Engineer: The target is an ETS domain-containing protein from Gnathostomata: MSPNKIKCSTDIKQHEKPPNSRTNPHRRGQSVHLWEFVRDLLLNPTENSEILRWEDRQAGIFRVIKSNAFAQLWGSKKNNKEMNYEKLSRALRHYYKSGILERVDGRLMYKFGEKAYGWKETWSL

The starting nanobody, numbered sequentially along its chain, is: QVQLQESGGGLVQPGGSLRLSCAASGTPISLISMGWYRQAPGKERELVASIRSSGRTNYAESVEGRFTISRDNVKNTLYLQMNSLKPEDTAMYYCRDGVFRSWGQGTQVTVSS

The predicted pose of the binder on its target:
């Protein structure tokens, strides 16, 4: 059921594009923030629930399941092989000041705040 | 980021076999789910087979029993063994991961007498 229609600003027919290619895809530059990476993983829970998982979907509360794997994946996204969960968790906690995340009780638990957009989107339709 | 490069496609007669490879770099595929997709001319891209980080597999009904997804975590390579190929299997085949969700250029499989 995946719509093959042109959803994003990138070219629609992937069979012509090099897989890793465009020198300046607009989507690439705008999707680099850690909280957006977290959101996108959680929006595809069938594939990513081994890494991050919703604890309370309606409240926006999620849990980190495999913290080292999560840090490695974020490091891969940012081309930073020195990324570890200690650094990543510090970056997540920094979001409390901006309202992107809110504090919740619980180990490895976080909550999207009012400034985090797009996480309420209906996943499967 | 992960970079994915598919290979192993070709022209084969009905009943034949091919093995597709997807070389991955940038991220260990042992940490993530991976899948094979295909797109025939004039059709939507569809999932063919997937493998989770745990090793659990899933297959489309049209290929069940004929195709086998596997991986080599040391070579960081995903495979699709395709047996008993039919003309309906003719398509461009792509691998994709569940985290970064990039598409490769694909590899063409053509099944024809």
């Amino acid at each position: 059921m995946s719509p093959n229609k042109i959803k994003c600003s990138t070219d629609i027919k992937q069979h012509e594009k090099p897989p890793n290619s465009r020198t300046n895809p607009h989507r690439r530059g705008q999707s680099v923030h850690l909280w957006e990476f977290v959101r996108d993983l959680l929006l595809n829970p069938t594939e990513n629930s081994e890494i991050l998982r919703w604890e309370d979907r309606q409240a926006g509360i999620f849990r980190v399941i495999k913290s080292n794997a999560f840090a490695q994946l974020w490091g891969s996204k940012k081309n930073n092989k020195e990324m570890n969960y200690e650094k990543l968790s510090r970056a997540l906690r920094h979001y409390y000041k901006s309202g992107i995340l809110e504090r919740v009780d619980g180990r490895l638990m976080y909550k999207f705040g009012e400034k985090a957009y797009g996480w309420k989107e209906t996943w499967s339709l | 980021q992960v970079q994915l490069q598919e290979s192993g496609g070709g022209l084969v007669q009905p009943g034949g076999s091919l093995r597709l490879s997807c070389a991955a770099s940038g991220t260990p595929i042992s940490l993530i789910s991976m899948g094979w997709y295909r797109q025939a001319p004039g059709k939507e891209r569809e999932l063919v087979a997937s493998i989770r980080s745990s090793g659990r597999t899933n297959y489309a009904e049209s290929v069940e029993g004929r195709f086998t997804i596997s991986r080599d975590n040391v070579k960081n390579t995903l495979y699709l063994q395709m047996n008993s190929l039919k003309p309906e299997d003719t398509a461009m085949y792509y691998c994709r991961d569940g985290v970064f969700r990039s598409w490769g250029q694909g590899t063409q499989v053509t099944v024809s007498s």

Analyst: The structures are computer models, and every effect on binding is predicted from them rather than measured.

Engineer: With G26A in the binder's CDR1, does it become less sticky toward the target?

Analyst: Yes, it is predicted to be far less sticky. The G26 backbone hydrogen-bonds to target S76, and the mutant has no reliable bound pose. The loop may need a backbone shape that glycine adopts more easily.

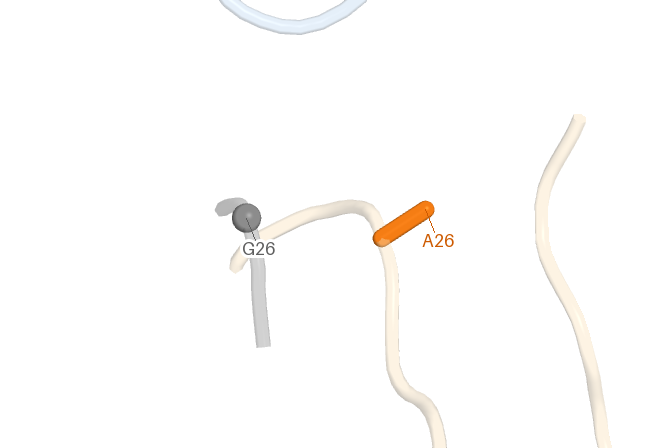
G26A, with no target residue near enough to draw; close-ups show old side chains in gray, new ones in orange and target residues in blue. Dashes in these pictures mark polar contacts in a single prediction; the text goes by what most predictions agree on, which may be fewer bonds.

Engineer: In which direction does V99M, in CDR3, push binding?

Analyst: Sharply downward, in the prediction. V99 nestles against target F37, L41 and L73, whereas the mutant cannot be placed with confidence. Methionine is hydrophobic too, so its longer shape is the likely problem.

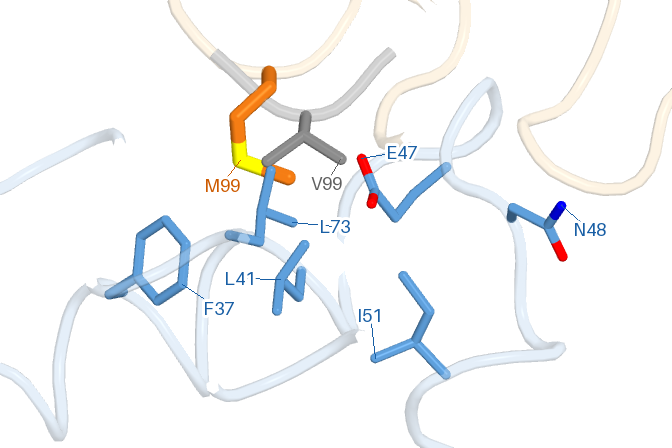
V99M with target F37, L41, E47, N48, I51 and L73.

Engineer: Is L31Y, in CDR1, expected to enhance or reduce affinity?

Analyst: It is expected to reduce it greatly. L31 rests against target Q72, and tyrosine leaves no convincing complex. Its rigid ring may not fit against that helix.

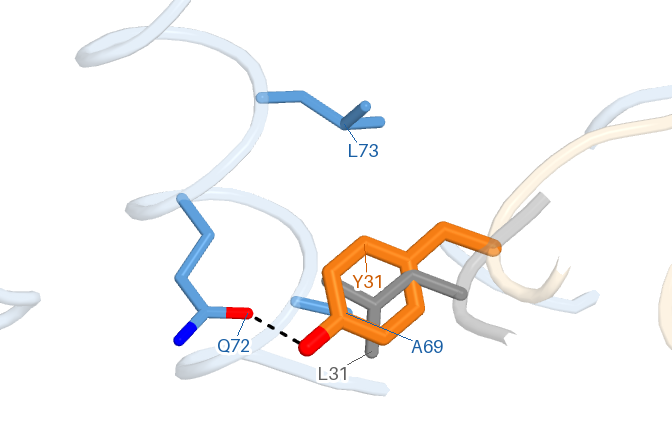
L31Y with target A69, Q72 and L73.

Engineer: Tell me whether G98R, in CDR3, affects binding.

Analyst: It seems to: predicted binding weakens greatly. The G98 backbone hydrogen-bonds to target N48, but with arginine the binder's placement is uncertain. Such a close backbone approach probably leaves little room for a side chain.

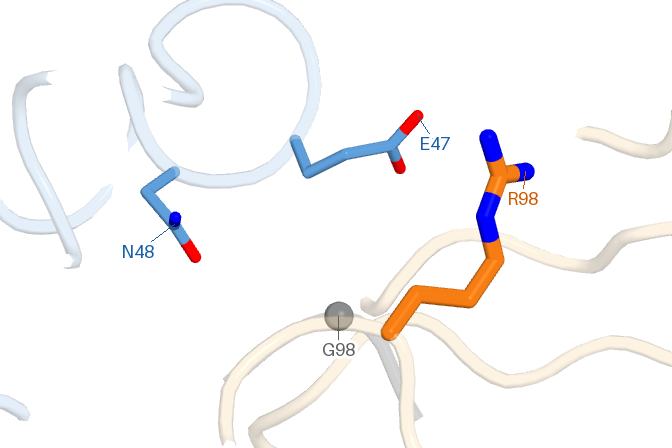
G98R with target E47 and N48.

Engineer: With R101Q, also in CDR3, does the binder become less sticky?

Analyst: Yes, less sticky in the model. R101 only grazes target N44, and glutamine only grazes target W123. The binder shifts and its R96 gains a salt bridge to target E47, so the contacts don't explain the decline.

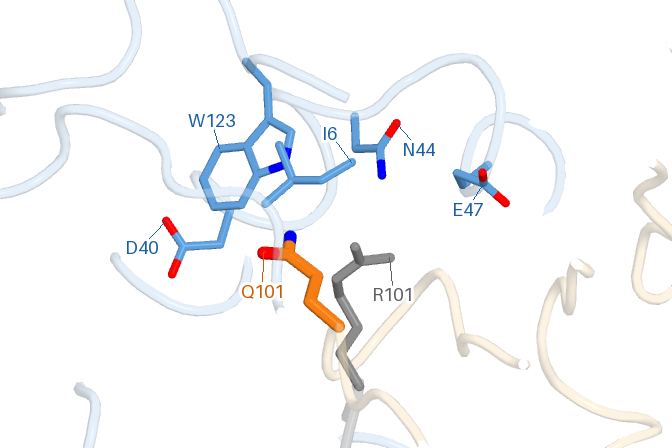
R101Q with target I6, D40, N44, E47 and W123.

Engineer: Which way does S33E, in CDR1, push binding?

Analyst: Steeply downward, as computed. S33 lies against target E47, and the mutant finds no dependable pose. A larger, negative side chain beside that glutamate probably brings repulsion and crowding.

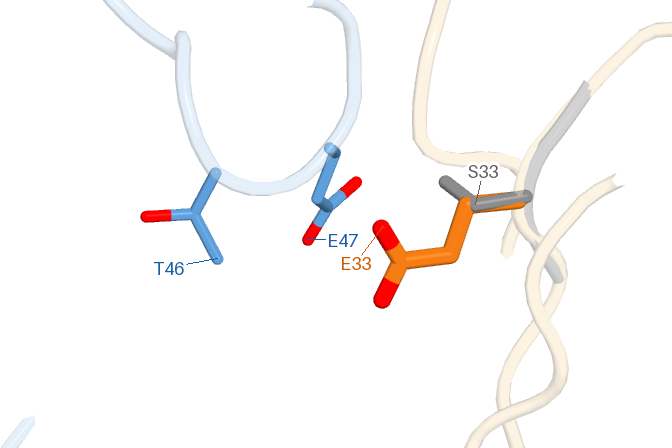
S33E laid onto the earlier design's pose, with target T46 and E47.

Engineer: Should we expect T27S, in CDR1, to enhance or reduce affinity?

Analyst: Expect a large reduction. T27 hydrogen-bonds to target S76, and no trustworthy pose emerges with serine. Since the hydroxyl remains, threonine's methyl group may help orient it or shape the loop.

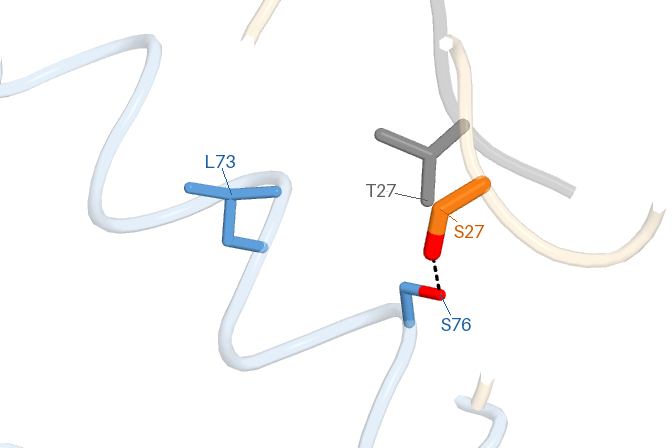
T27S with target L73 and S76.

Engineer: Does S53H, in CDR2, affect binding?

Analyst: It appears to: modelled binding is much weaker. S53 hydrogen-bonds to target E50 through both backbone and side chain, while the mutant has no well-defined bound position. Histidine's ring may be the wrong shape for this spot.

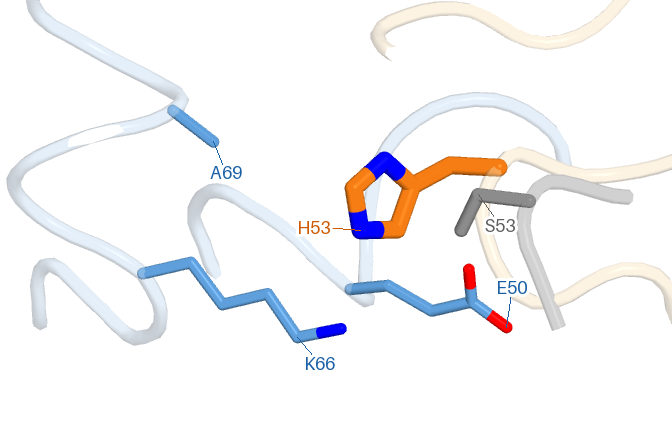
S53H with target E50, K66 and A69.

Engineer: With I32L, in CDR1, does the binder become less sticky?

Analyst: No, it is predicted to be stickier, and this mutant replaces the starting design as the running best. I32 packs against target L73, which leucine only brushes. The binder repositions: its T27 settles against target S76 and its R96 forms a salt bridge with target E47, while its R52 loses a hydrogen bond to the target's T46 backbone. The benefit probably comes from this reseating rather than leucine's own contact.

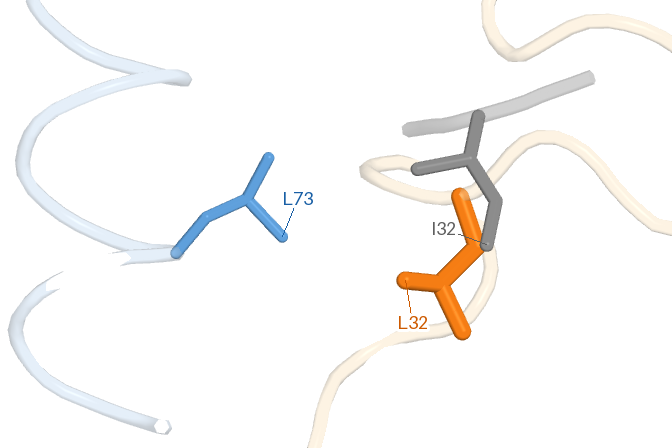
I32L with target L73.

Engineer: With I32L carried forward, in which direction does V99I push binding?

Analyst: Downward, by prediction. Isoleucine keeps valine's contacts with target L41 and L73 but loses F37. Even one extra carbon seems to disturb the fit in this hydrophobic patch.

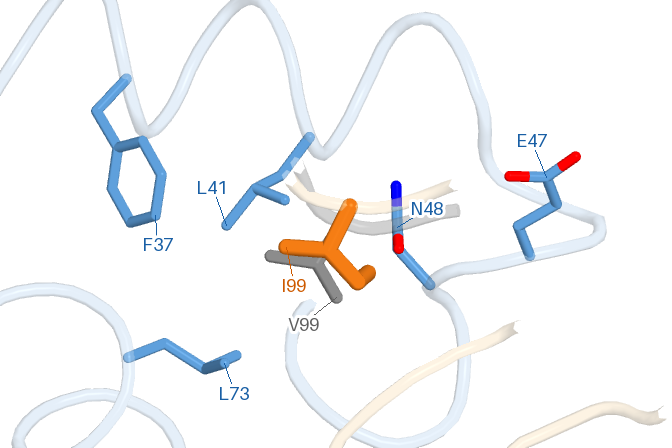
V99I with target F37, L41, E47, N48 and L73.

Engineer: Is L31M expected to be affinity-enhancing or affinity-reducing?

Analyst: It is expected to be strongly reducing. In the running best, L31 lies against target A69, Q72 and L73. Methionine loses A69, and binder T27 stops packing against target S76. Leucine's branched tip may seat the loop better than a flexible chain does.

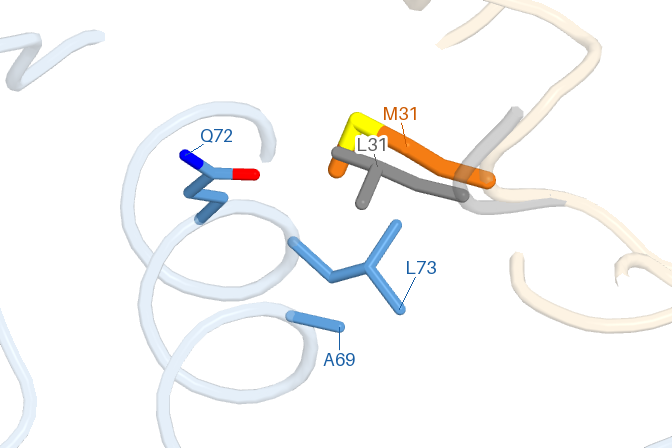
L31M with target A69, Q72 and L73.

Engineer: Tell me whether G98T affects binding.

Analyst: It seems to: computed binding weakens. Threonine replaces glycine's backbone hydrogen bond to target N48 with a side-chain one and presses against target E47. Binder R52 regains its bond to the target's T46 backbone, and binder R101 gains a salt bridge to target D40. However, binder R96 loses its bridge to E47, which may help outweigh those gains.

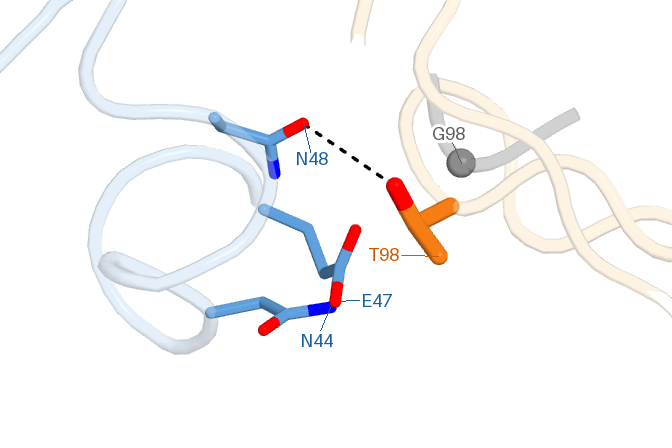
G98T with target N44, E47 and N48.

Engineer: Does R101M make the binder less sticky?

Analyst: Yes, according to the prediction. In the running best, R101 hydrogen-bonds to the backbone of target L125. Methionine's side chain cannot donate that bond and leans on target W123 instead, apparently a poorer exchange.

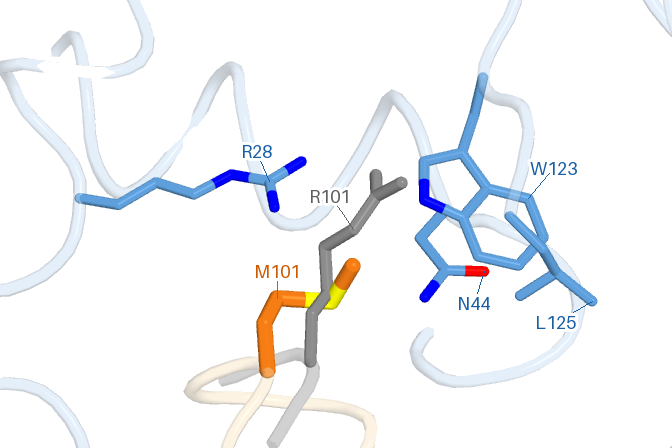
R101M with target R28, N44, W123 and L125.

Engineer: Which way does G98A push binding?

Analyst: Downward, in the model. Alanine touches target E47 and loses the backbone hydrogen bond to target N48. As with threonine, binder R52 recovers its bond to target T46, while binder R96 loses its salt bridge to E47. Even a methyl group seems to intrude here.

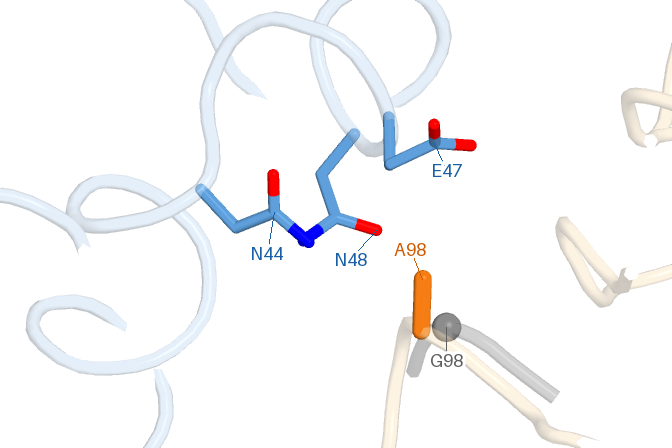
G98A with target N44, E47 and N48.

Engineer: Is R101G expected to enhance or reduce affinity?

Analyst: It is expected to reduce it greatly. The hydrogen bond to target L125 disappears, glycine makes no lasting contact, and binder V99 loses touch with target F37. Added flexibility may unsettle CDR3 beyond the mutated position.

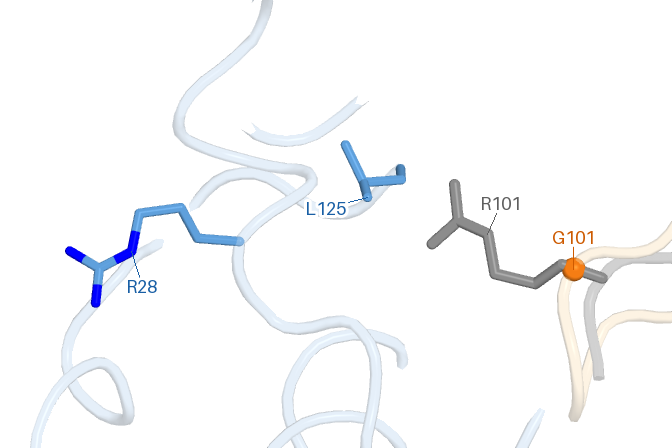
R101G with target R28 and L125.

Engineer: Tell me whether S53I affects binding.

Analyst: It seems to: predicted binding improves, so S53I joins I32L in the running best. Isoleucine gives up serine's side-chain hydrogen bond to target E50, keeps the backbone one and packs against target I51. The pose adjusts, and binder T27 loses its packing against target S76. The new hydrophobic contact plausibly more than repays both losses.

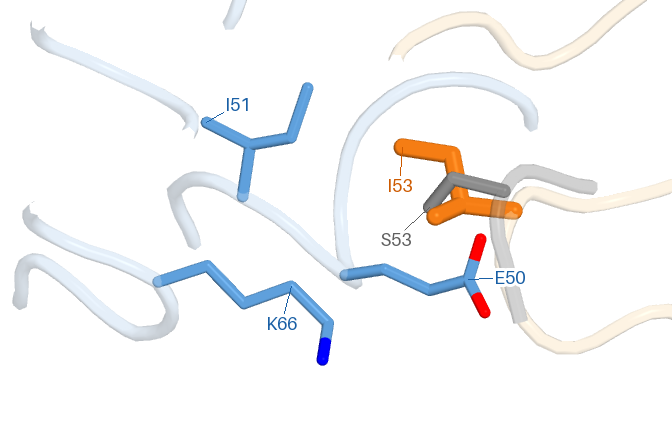
S53I with target E50, I51 and K66.

Engineer: On that double mutant, does V99E make the binder less sticky?

Analyst: Yes, it is predicted to be far less sticky. Valine's fit against target F37, L41 and L73 gives way to a complex with no reliable arrangement. Burying a charge among those nonpolar side chains is probably costly.

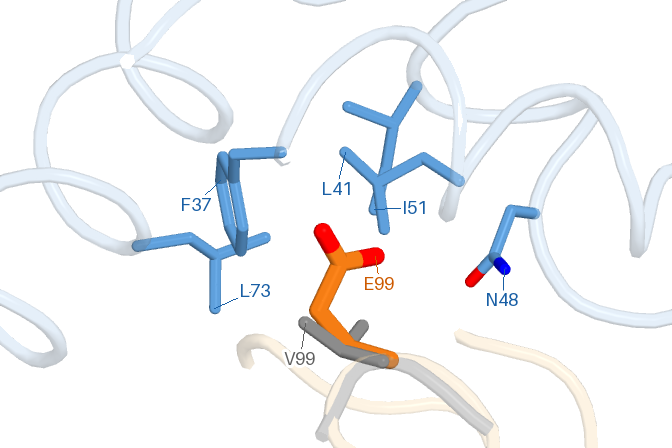
V99E laid onto the earlier design's pose, with target F37, L41, N48, I51 and L73.

Engineer: In which direction does R96N, in CDR3, push binding?

Analyst: Downward, as modelled. The short, neutral asparagine loses the salt bridge to target E47 and makes no stable contact. The binder moves, its S33 gaining a hydrogen bond to E47 and its framework Q1 losing contact with target K77. That new bond appears not to make up for the charge pair.

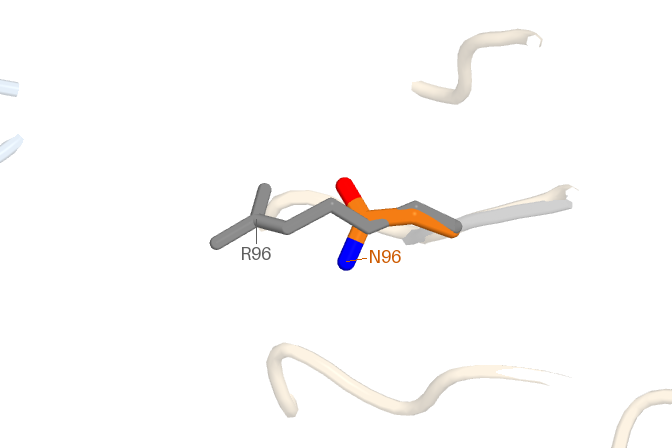
R96N, with the old binder laid onto the new pose and no target residue near enough to draw.

Engineer: Is V99F expected to be affinity-enhancing or affinity-reducing?

Analyst: It is expected to be strongly reducing. Phenylalanine keeps target F37, L41 and L73 and also reaches F70, but the pose changes. Binder S33 and F100 lose their packing against target E47 and F37 respectively, and binder G98 loses its hydrogen bond to target N48. The ring seems to gain its contact by displacing its neighbours.

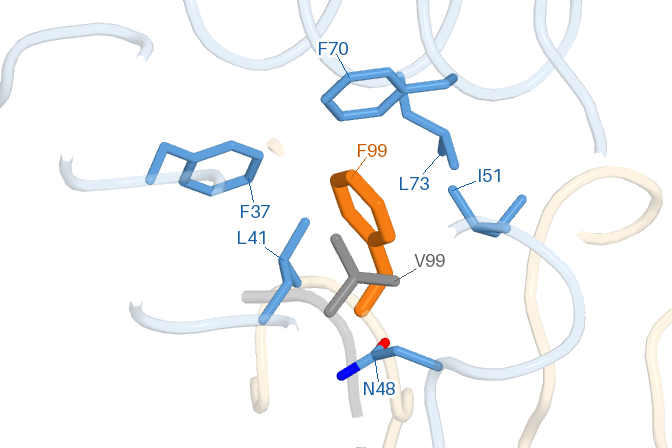
V99F with target F37, L41, N48, I51, F70 and L73.

Engineer: Which design comes out best overall?

Analyst: The one carrying I32L and S53I. It is predicted to bind far better than the start, with moderate confidence in its modelled interface. Its sequence is: QVQLQESGGGLVQPGGSLRLSCAASGTPISLLSMGWYRQAPGKERELVASIRISGRTNYAESVEGRFTISRDNVKNTLYLQMNSLKPEDTAMYYCRDGVFRSWGQGTQVTVSS

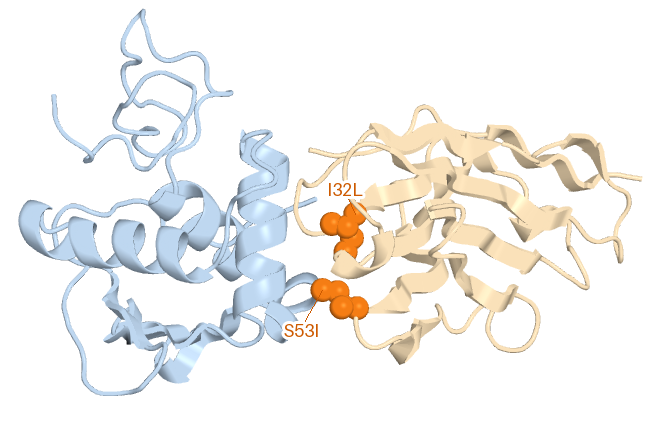
The whole final complex, with the target pale blue, the binder pale orange and the side chains that differ from the start as orange spheres.

Engineer: What does this target want from a binder?

Analyst: The predictions favor a closely fitted hydrophobic core, with binder V99 against target F37, L41 and L73. Every larger or charged replacement tried there fares worse. Binder F100 sits alongside on target F37, L73 and K77, though no mutant tests it.

Along the target helix from A69 to K77, they favor binder G26 and T27 for hydrogen bonds to S76, and L31 for packing. Leucine is preferred at binder position 32, apparently for how it seats the binder.

Around target E47 to I51, they favor a small, neutral S33, a positive R96, a G98 whose backbone can approach closely, and a branched, hydrophobic I53 on the binder. At binder position 101, arginine outperforms each replacement tried.

The predictions argue against acidic residues at binder positions 33 and 99, side chains at 26 and 98, and rings at 31, 53 and 99. They also caution that a mutation can gain contacts of its own and still fare worse when nearby ones are lost.